A nanobody against DNA topoisomerase IV subunit A

A tryptophan near the end of the chain was the only aromatic residue in this site on DNA topoisomerase IV subunit A, from an unclassified Hydrogenophilales bacterium. The rest of the site mixed aliphatic, polar and charged residues across strands, loops and a short helical stretch.

The target, possibly a single domain of the protein: MAVEDGQIPLPPVPTTGDWVAVAASNGKALVFPIEEVKEGTGGKGVQLIKLDAGEKMTALTVFDGQTLMVEGAGKGKRSGRLKLSGENLARYRTHRAKKGSLLEKGMVASRLWKD

The starting nanobody: EVQLLESGGGLVQAGDSLRLSCAASGRTFSLAITGWFRQAPGKEREFVAAILLFIGSTYYADSVKGRFTISRDNAKNTVYLQMNSLKPEDTAIYYCAAGRSTDFDFPDSPSEYDYWGQGTQVTVSS

Structure prediction before any mutation:
Amino acid sequence: MAVEDGQIPLPPVPTTGDWVAVAASNGKALVFPIEEVKEGTGGKGVQLIKLDAGEKMTALTVFDGQTLMVEGAGKGKRSGRLKLSGENLARYRTHRAKKGSLLEKGMVASRLWKD
Amino acid sequence: EVQLLESGGGLVQAGDSLRLSCAASGRTFSLAITGWFRQAPGKEREFVAAILLFIGSTYYADSVKGRFTISRDNAKNTVYLQMNSLKPEDTAIYYCAAGRSTDFDFPDSPSEYDYWGQGTQVTVSS
């Protein structure tokens, strides 16, 4: 649960299954359970994140759903890293092929990995 | 937790075709990318081809474009490298590699890959 307003407990930890994290050139990212990509398309790819024209995916990883490492450039073109866990990671949980949510500090991720 | 086993190598003549297979076992659902590398005697390992397992995008080294095709069969957890119009210069040990992550820009870097097979020999005689 969020720790804001009324001290709501942190959201439940994701299941022990694997998760997919994907980030895009628009500064957004999302995570979703890997089961949402398990169904094959007969060799065709699946959409991971919804993008507008001119936008592209910039990083992808499979991770444990608990801690996600992010590297990229933020506002002012400064390189930086984020370690997302708990409520800070929970804001990116959604379903495959959604728009996702903006990363902090205006970051555009160039790398995602499991902690 | 993932093991990769290459097969399909052998001795062929220049101009022949050969199909390599990379069978994955273990936690194969955790893989995002599979690629092929090769190493000739006395040379450094070089990138050949890769496929992004969720998206299906493919990448090729310039030296094999138009001759080699990478493909996948997710039901069998297997990635193939179809090698056509083989040349003596294609002689090498071919390694399958797989990774949990990709940045989309450097599929040709060995550091993108977490798991490696033991290799299969391909020899192309003139």

Structures and effects on binding alike came from computation, so they are plausible estimates rather than measurements. Residues are numbered sequentially along each chain, not by an antibody scheme. Each candidate carried substitutions in the binder and was compared with the incumbent, the best design up to that point.

The first candidate, G56R in CDR2, was predicted to bind worse. The glycine had only grazed target Gly45, and the arginine variant could not be placed reliably. A long side chain may have been hard to accommodate beside that target loop.

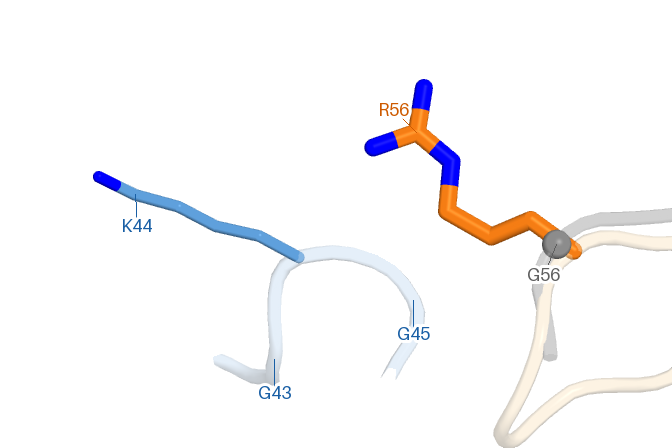
G56R beside target Gly43, Lys44 and Gly45, with the old residue gray, the new one orange and target residues blue. Throughout, dashed lines are the polar contacts of just the one model drawn; the text goes by what most predictions agree on, which may be fewer bonds.

Combining S101T and F104V in CDR3 was predicted to be strongly deleterious. The serine had hydrogen-bonded to target Thr61, while the phenylalanine lay along target Met57 through Leu60. No dependable pose emerged. Valine's shorter reach or threonine's added methyl could have been responsible.

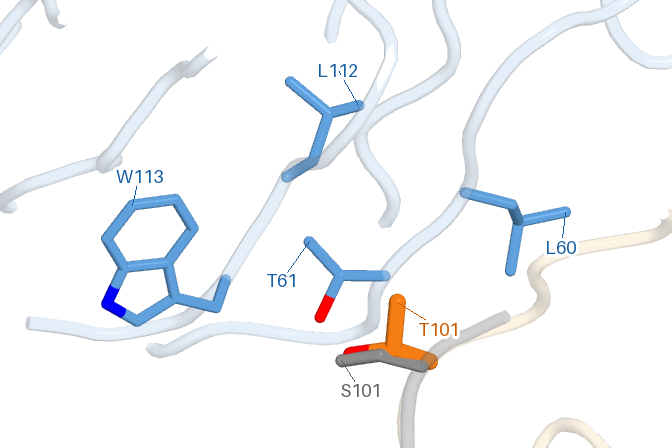
S101T, overlaid on the earlier pose, near target Thr61, Leu112 and Trp113.

With A32I, S101M and T102Y, the nanobody was predicted to bind worse. The alanine, in CDR1, had brushed target Leu60, and the threonine had formed a backbone hydrogen bond with that same residue. Methionine lacked the hydroxyl that serine had offered target Thr61, but the uncertain structure left the cause open.

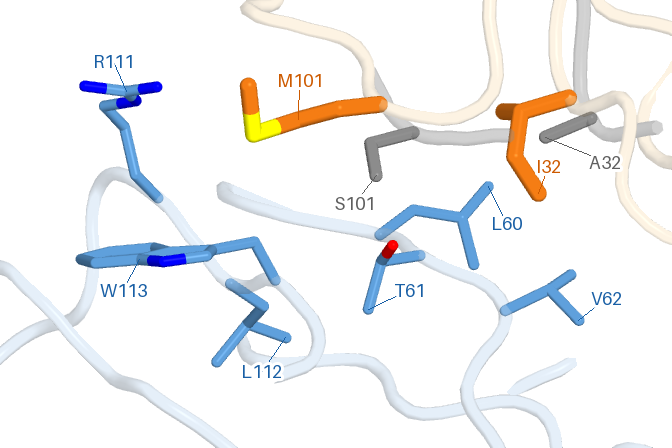
S101M and A32I near target Leu60, Thr61, Val62 and Trp113.

S30K in CDR1 was predicted to be deleterious. The serine had made glancing contact with target Asp18, Ile34 and Val62. Lysine could in principle have paired with the aspartate, but no trustworthy pose supported such a salt bridge.

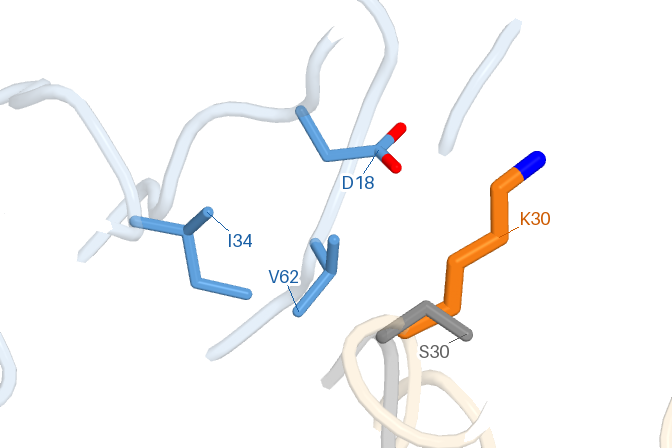
S30K near target Asp18, Ile34 and Val62.

A candidate carrying F54Q, I55V and T102Q was predicted to bind worse, and its placement was uncertain. In CDR2, binder Phe54 had nestled among target Val20, Ile34, Val37, Leu48, Leu60 and Val62, with binder Ile55 against target Leu48 and Met57. A polar amide probably suited this greasy pocket poorly, although the shorter valine or the CDR3 substitution could also have contributed.

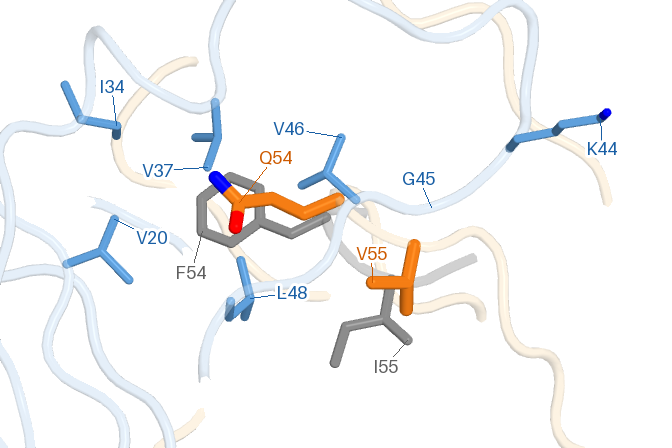
F54Q and I55V, overlaid on the earlier pose, with target Val20, Ile34, Val37 and Leu48.

The pair S101R and T102A was predicted to be beneficial, and this candidate replaced the starting design as incumbent. Arginine gave up serine's hydrogen bond to target Thr61 but rested against that residue and target Arg111, despite the nearby like charge. Alanine kept the hydrogen bond to target Leu60, which involved only backbone atoms. The gain could not be assigned to either substitution alone.

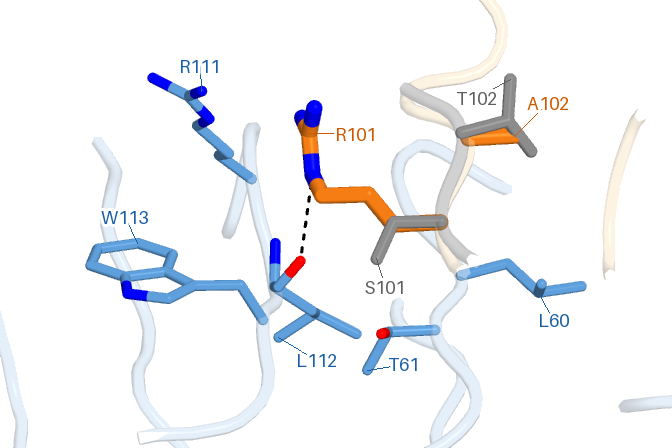
S101R and T102A beside target Leu60, Thr61 and Arg111.

F54L with R101S was predicted to bind far worse and gave no reliable structure. Leucine was still hydrophobic, but may have been too small for the pocket that the ring had occupied. The simultaneous removal of the arginine lying against target Thr61 and Arg111 complicated that reading.

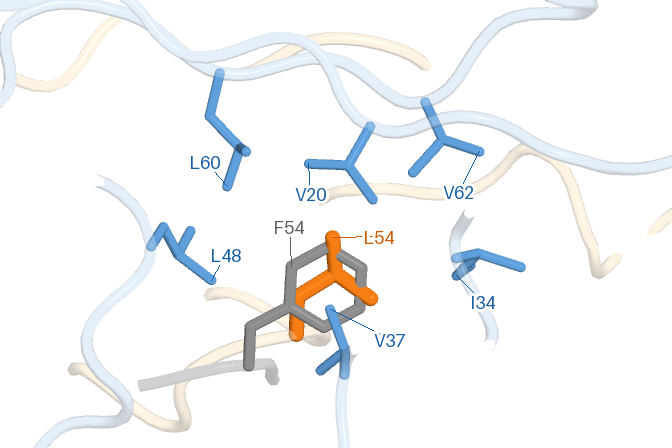
F54L among target Val20, Ile34, Val37, Leu48, Leu60 and Val62.

On its own, I55Y was predicted to be strongly deleterious. Isoleucine had fitted against target Leu48 and Met57, whereas the tyrosine variant found no convincing position. This nonpolar patch seemed to suit a compact aliphatic group better than a long ring with a polar tip.

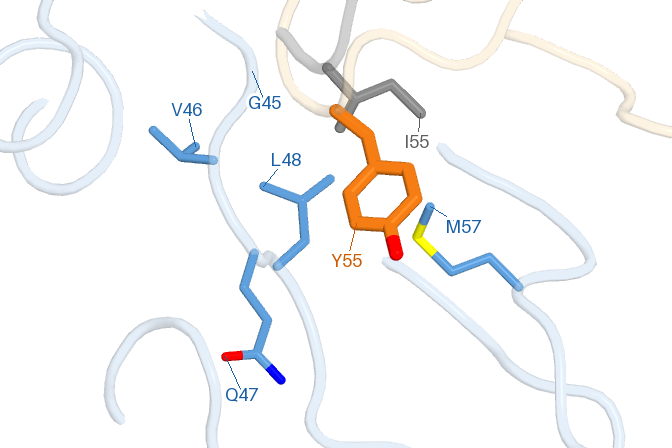
I55Y near target Gly45, Val46, Leu48 and Met57.

Together, F54L, R100K and R101L gave a candidate predicted to bind much worse, with its pose unresolved. Binder Arg100 had hydrogen-bonded through its backbone to target Thr61 and Val62, which lysine could in principle also do. Suspicion therefore fell more on the smaller pocket residue or the loss of binder Arg101's packing, though neither was isolated.

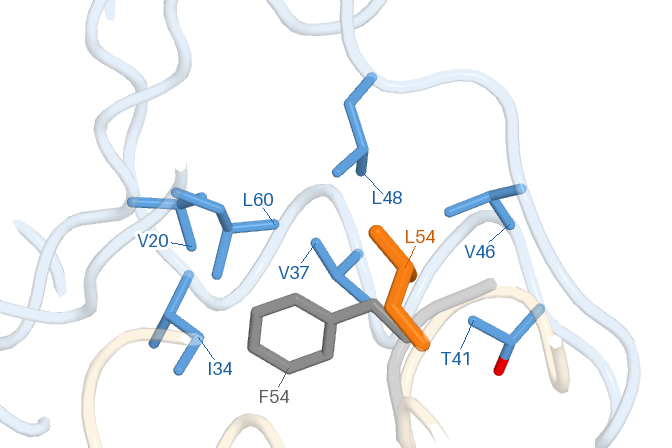
F54L, overlaid on the earlier pose, with target Val20, Val37, Leu48 and Leu60.

The single substitution A32V was predicted to be beneficial and was carried forward. Where alanine had scarcely reached target Leu60, valine pressed against both Leu60 and Val62, probably filling spare room with nonpolar surface. Elsewhere, binder Phe104 gained a backbone hydrogen bond with target Thr58, and binder Arg101 stopped packing against target Arg111. The larger isoleucine had appeared here only alongside other substitutions, so the upper size limit remained unknown.

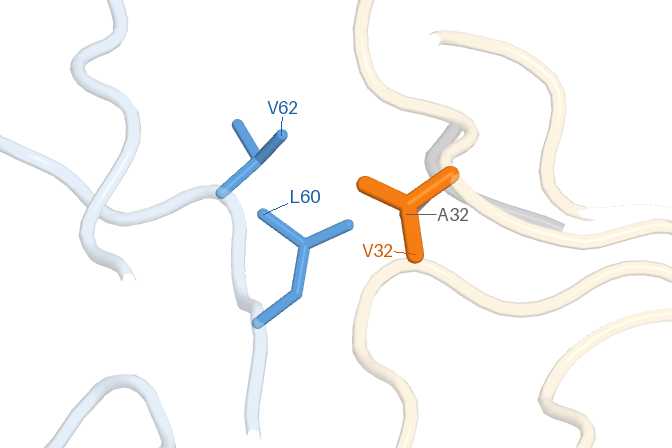
A32V beside target Leu60 and Val62.

The candidate with R27N, I55F and R101M was predicted to bind far worse and could not be positioned with confidence. In the incumbent, binder Arg27 had only skimmed target Asp18, and binder Arg101 had leaned on target Thr61 and Trp113. Given the tyrosine result, an aromatic ring replacing isoleucine against target Leu48 and Met57 was a plausible cause.

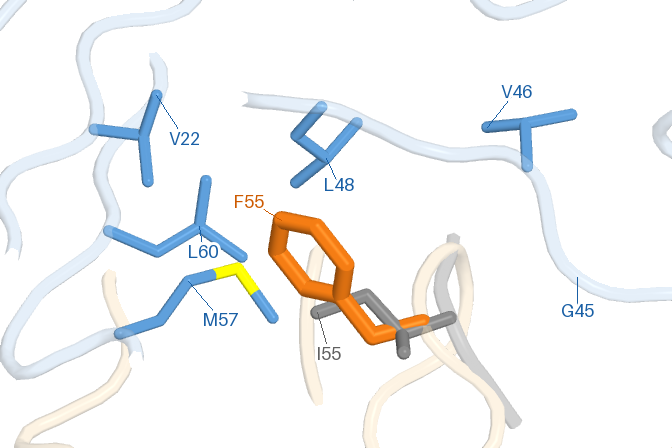
I55F, overlaid on the earlier pose, near target Val46, Leu48 and Met57.

F29G with F104L was predicted to be neutral, and the incumbent stayed. Both phenylalanine and glycine at binder position 29 touched the target only lightly, near its Ile34. Leucine at binder position 104 retained target Met57 and Thr58, including the backbone hydrogen bond, but lost Ala59 and Leu60. Binder Phe54 also lost its backbone bond to target Val46. New packing, including binder Ser30 against target Val62, may have offset these and other losses.

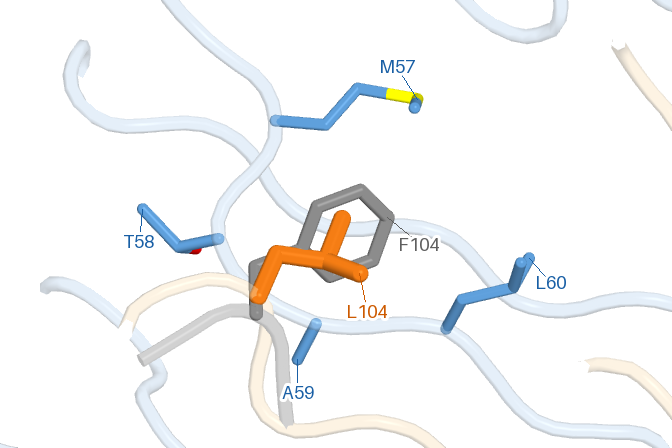
F104L along target Met57, Thr58, Ala59 and Leu60.

Pairing F54L with D103N was predicted to be strongly deleterious. Leucine still met target Val20, Val37 and Leu60, but lost phenylalanine's packing with Leu48 and Val62 and its backbone bond to Val46. In CDR3, asparagine gained a hydrogen bond to the backbone of target Ser110, which aspartate had merely brushed. An underfilled pocket was the likelier explanation, since every candidate containing F54L had fallen far behind.

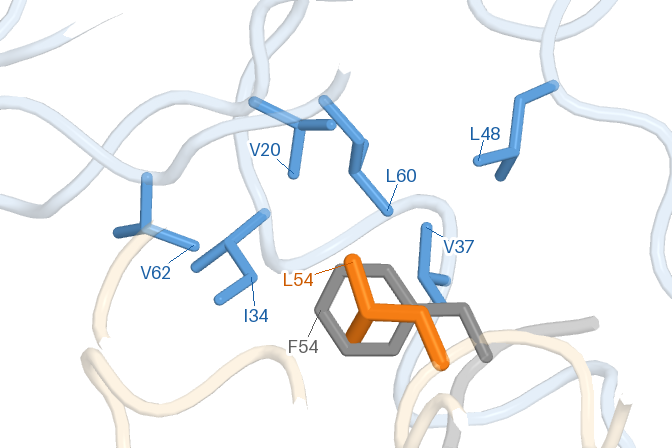
F54L with target Val20, Ile34, Val37, Leu48, Leu60 and Val62.

With F54Y, I55S and R101F, the design was predicted to bind much worse, and no credible pose was found. The CDR2 substitutions brought hydroxyl groups to positions that had faced nonpolar side chains such as target Leu48, where shedding water may have been costly. Any effect of replacing the arginine beside target Trp113 could not be separated out.

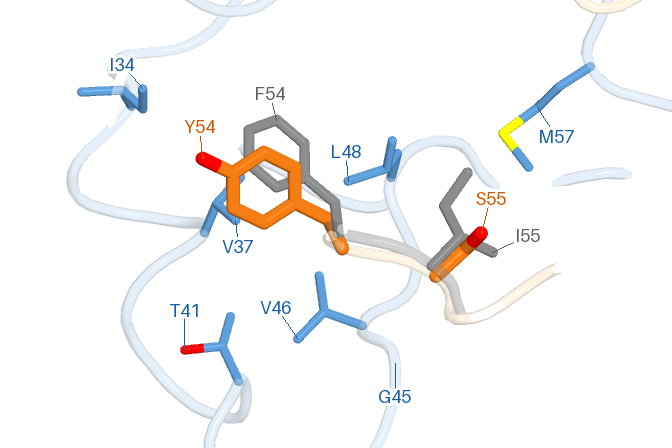
F54Y and I55S, overlaid on the earlier pose, near target Ile34, Val37, Leu48 and Met57.

A candidate combining R101S, D103N and S109L in CDR3 was predicted to bind better and became the incumbent. The restored serine traded arginine's packing for hydrogen bonds to target Thr61 and the backbone of target Leu112, and removed a positive charge beside target Arg111. Asparagine again bonded to the backbone of target Ser110, plausibly because its amide can donate a hydrogen bond where aspartate's carboxylate cannot. Binder position 109 made no consistent contact before or after. The new polar interactions offered a reasonable explanation, but no single substitution could take the credit.

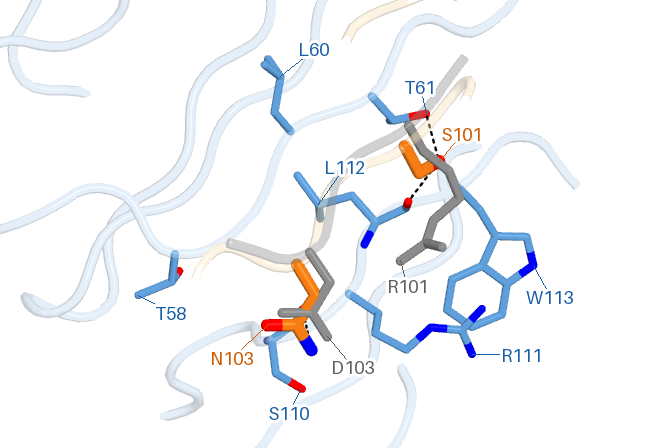
R101S and D103N near target Thr61, Ser110, Arg111 and Leu112.

F104L alone was predicted to be neutral and was not kept. Leucine again preserved packing with target Met57 and Thr58 and the backbone bond to Thr58, while giving up Ala59 and Leu60. Binder Phe54 again lost its backbone bond to target Val46. The ring's extra reach at position 104 apparently added little.

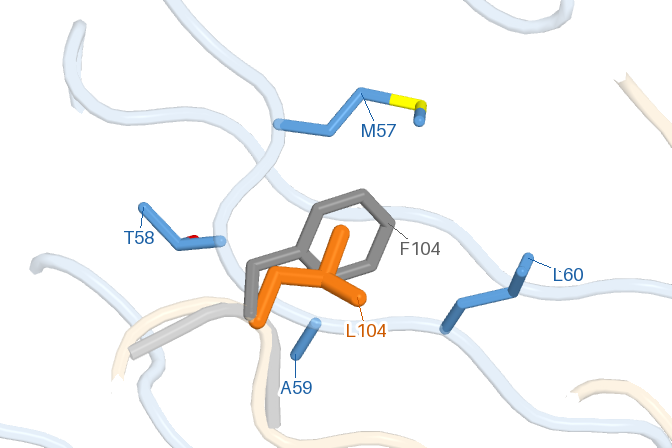
F104L beside target Met57, Thr58, Ala59 and Leu60.

The best design overall carried A32V, T102A, D103N and S109L, with position 101 back at serine. It was predicted to bind far better than the start, with moderate confidence in the modelled interface.

The final sequence: EVQLLESGGGLVQAGDSLRLSCAASGRTFSLVITGWFRQAPGKEREFVAAILLFIGSTYYADSVKGRFTISRDNAKNTVYLQMNSLKPEDTAIYYCAAGRSANFDFPDLPSEYDYWGQGTQVTVSS

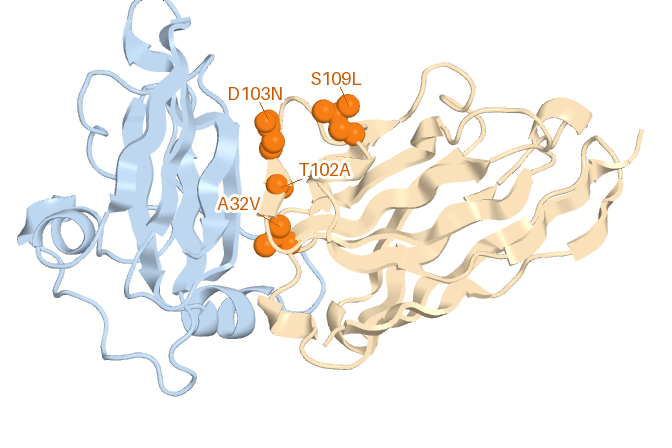
The final complex, with the target pale blue, the binder pale orange and side chains that differ from the start as orange spheres.

For this target, the predictions favored a hydrophobic CDR2 anchor: Phe54 in the pocket lined by target Val20, Val37, Leu48, Leu60 and Val62, and Ile55 against target Leu48 and Met57. Valine at binder position 32 extended that packing. They also favored a CDR3 whose backbone paired with target Thr58, Leu60 and Val62, with alanine sufficient at 102, small neutral hydrogen-bonding residues at 101 and 103, and phenylalanine or leucine at 104. Binder Arg27 formed a salt bridge with target Asp18 in the final model, although its value was never isolated. The choices to avoid were tyrosine at binder position 55, lysine at 30 and arginine at 56, and, on evidence from combined substitutions, phenylalanine at 55 and smaller or more polar replacements for Phe54.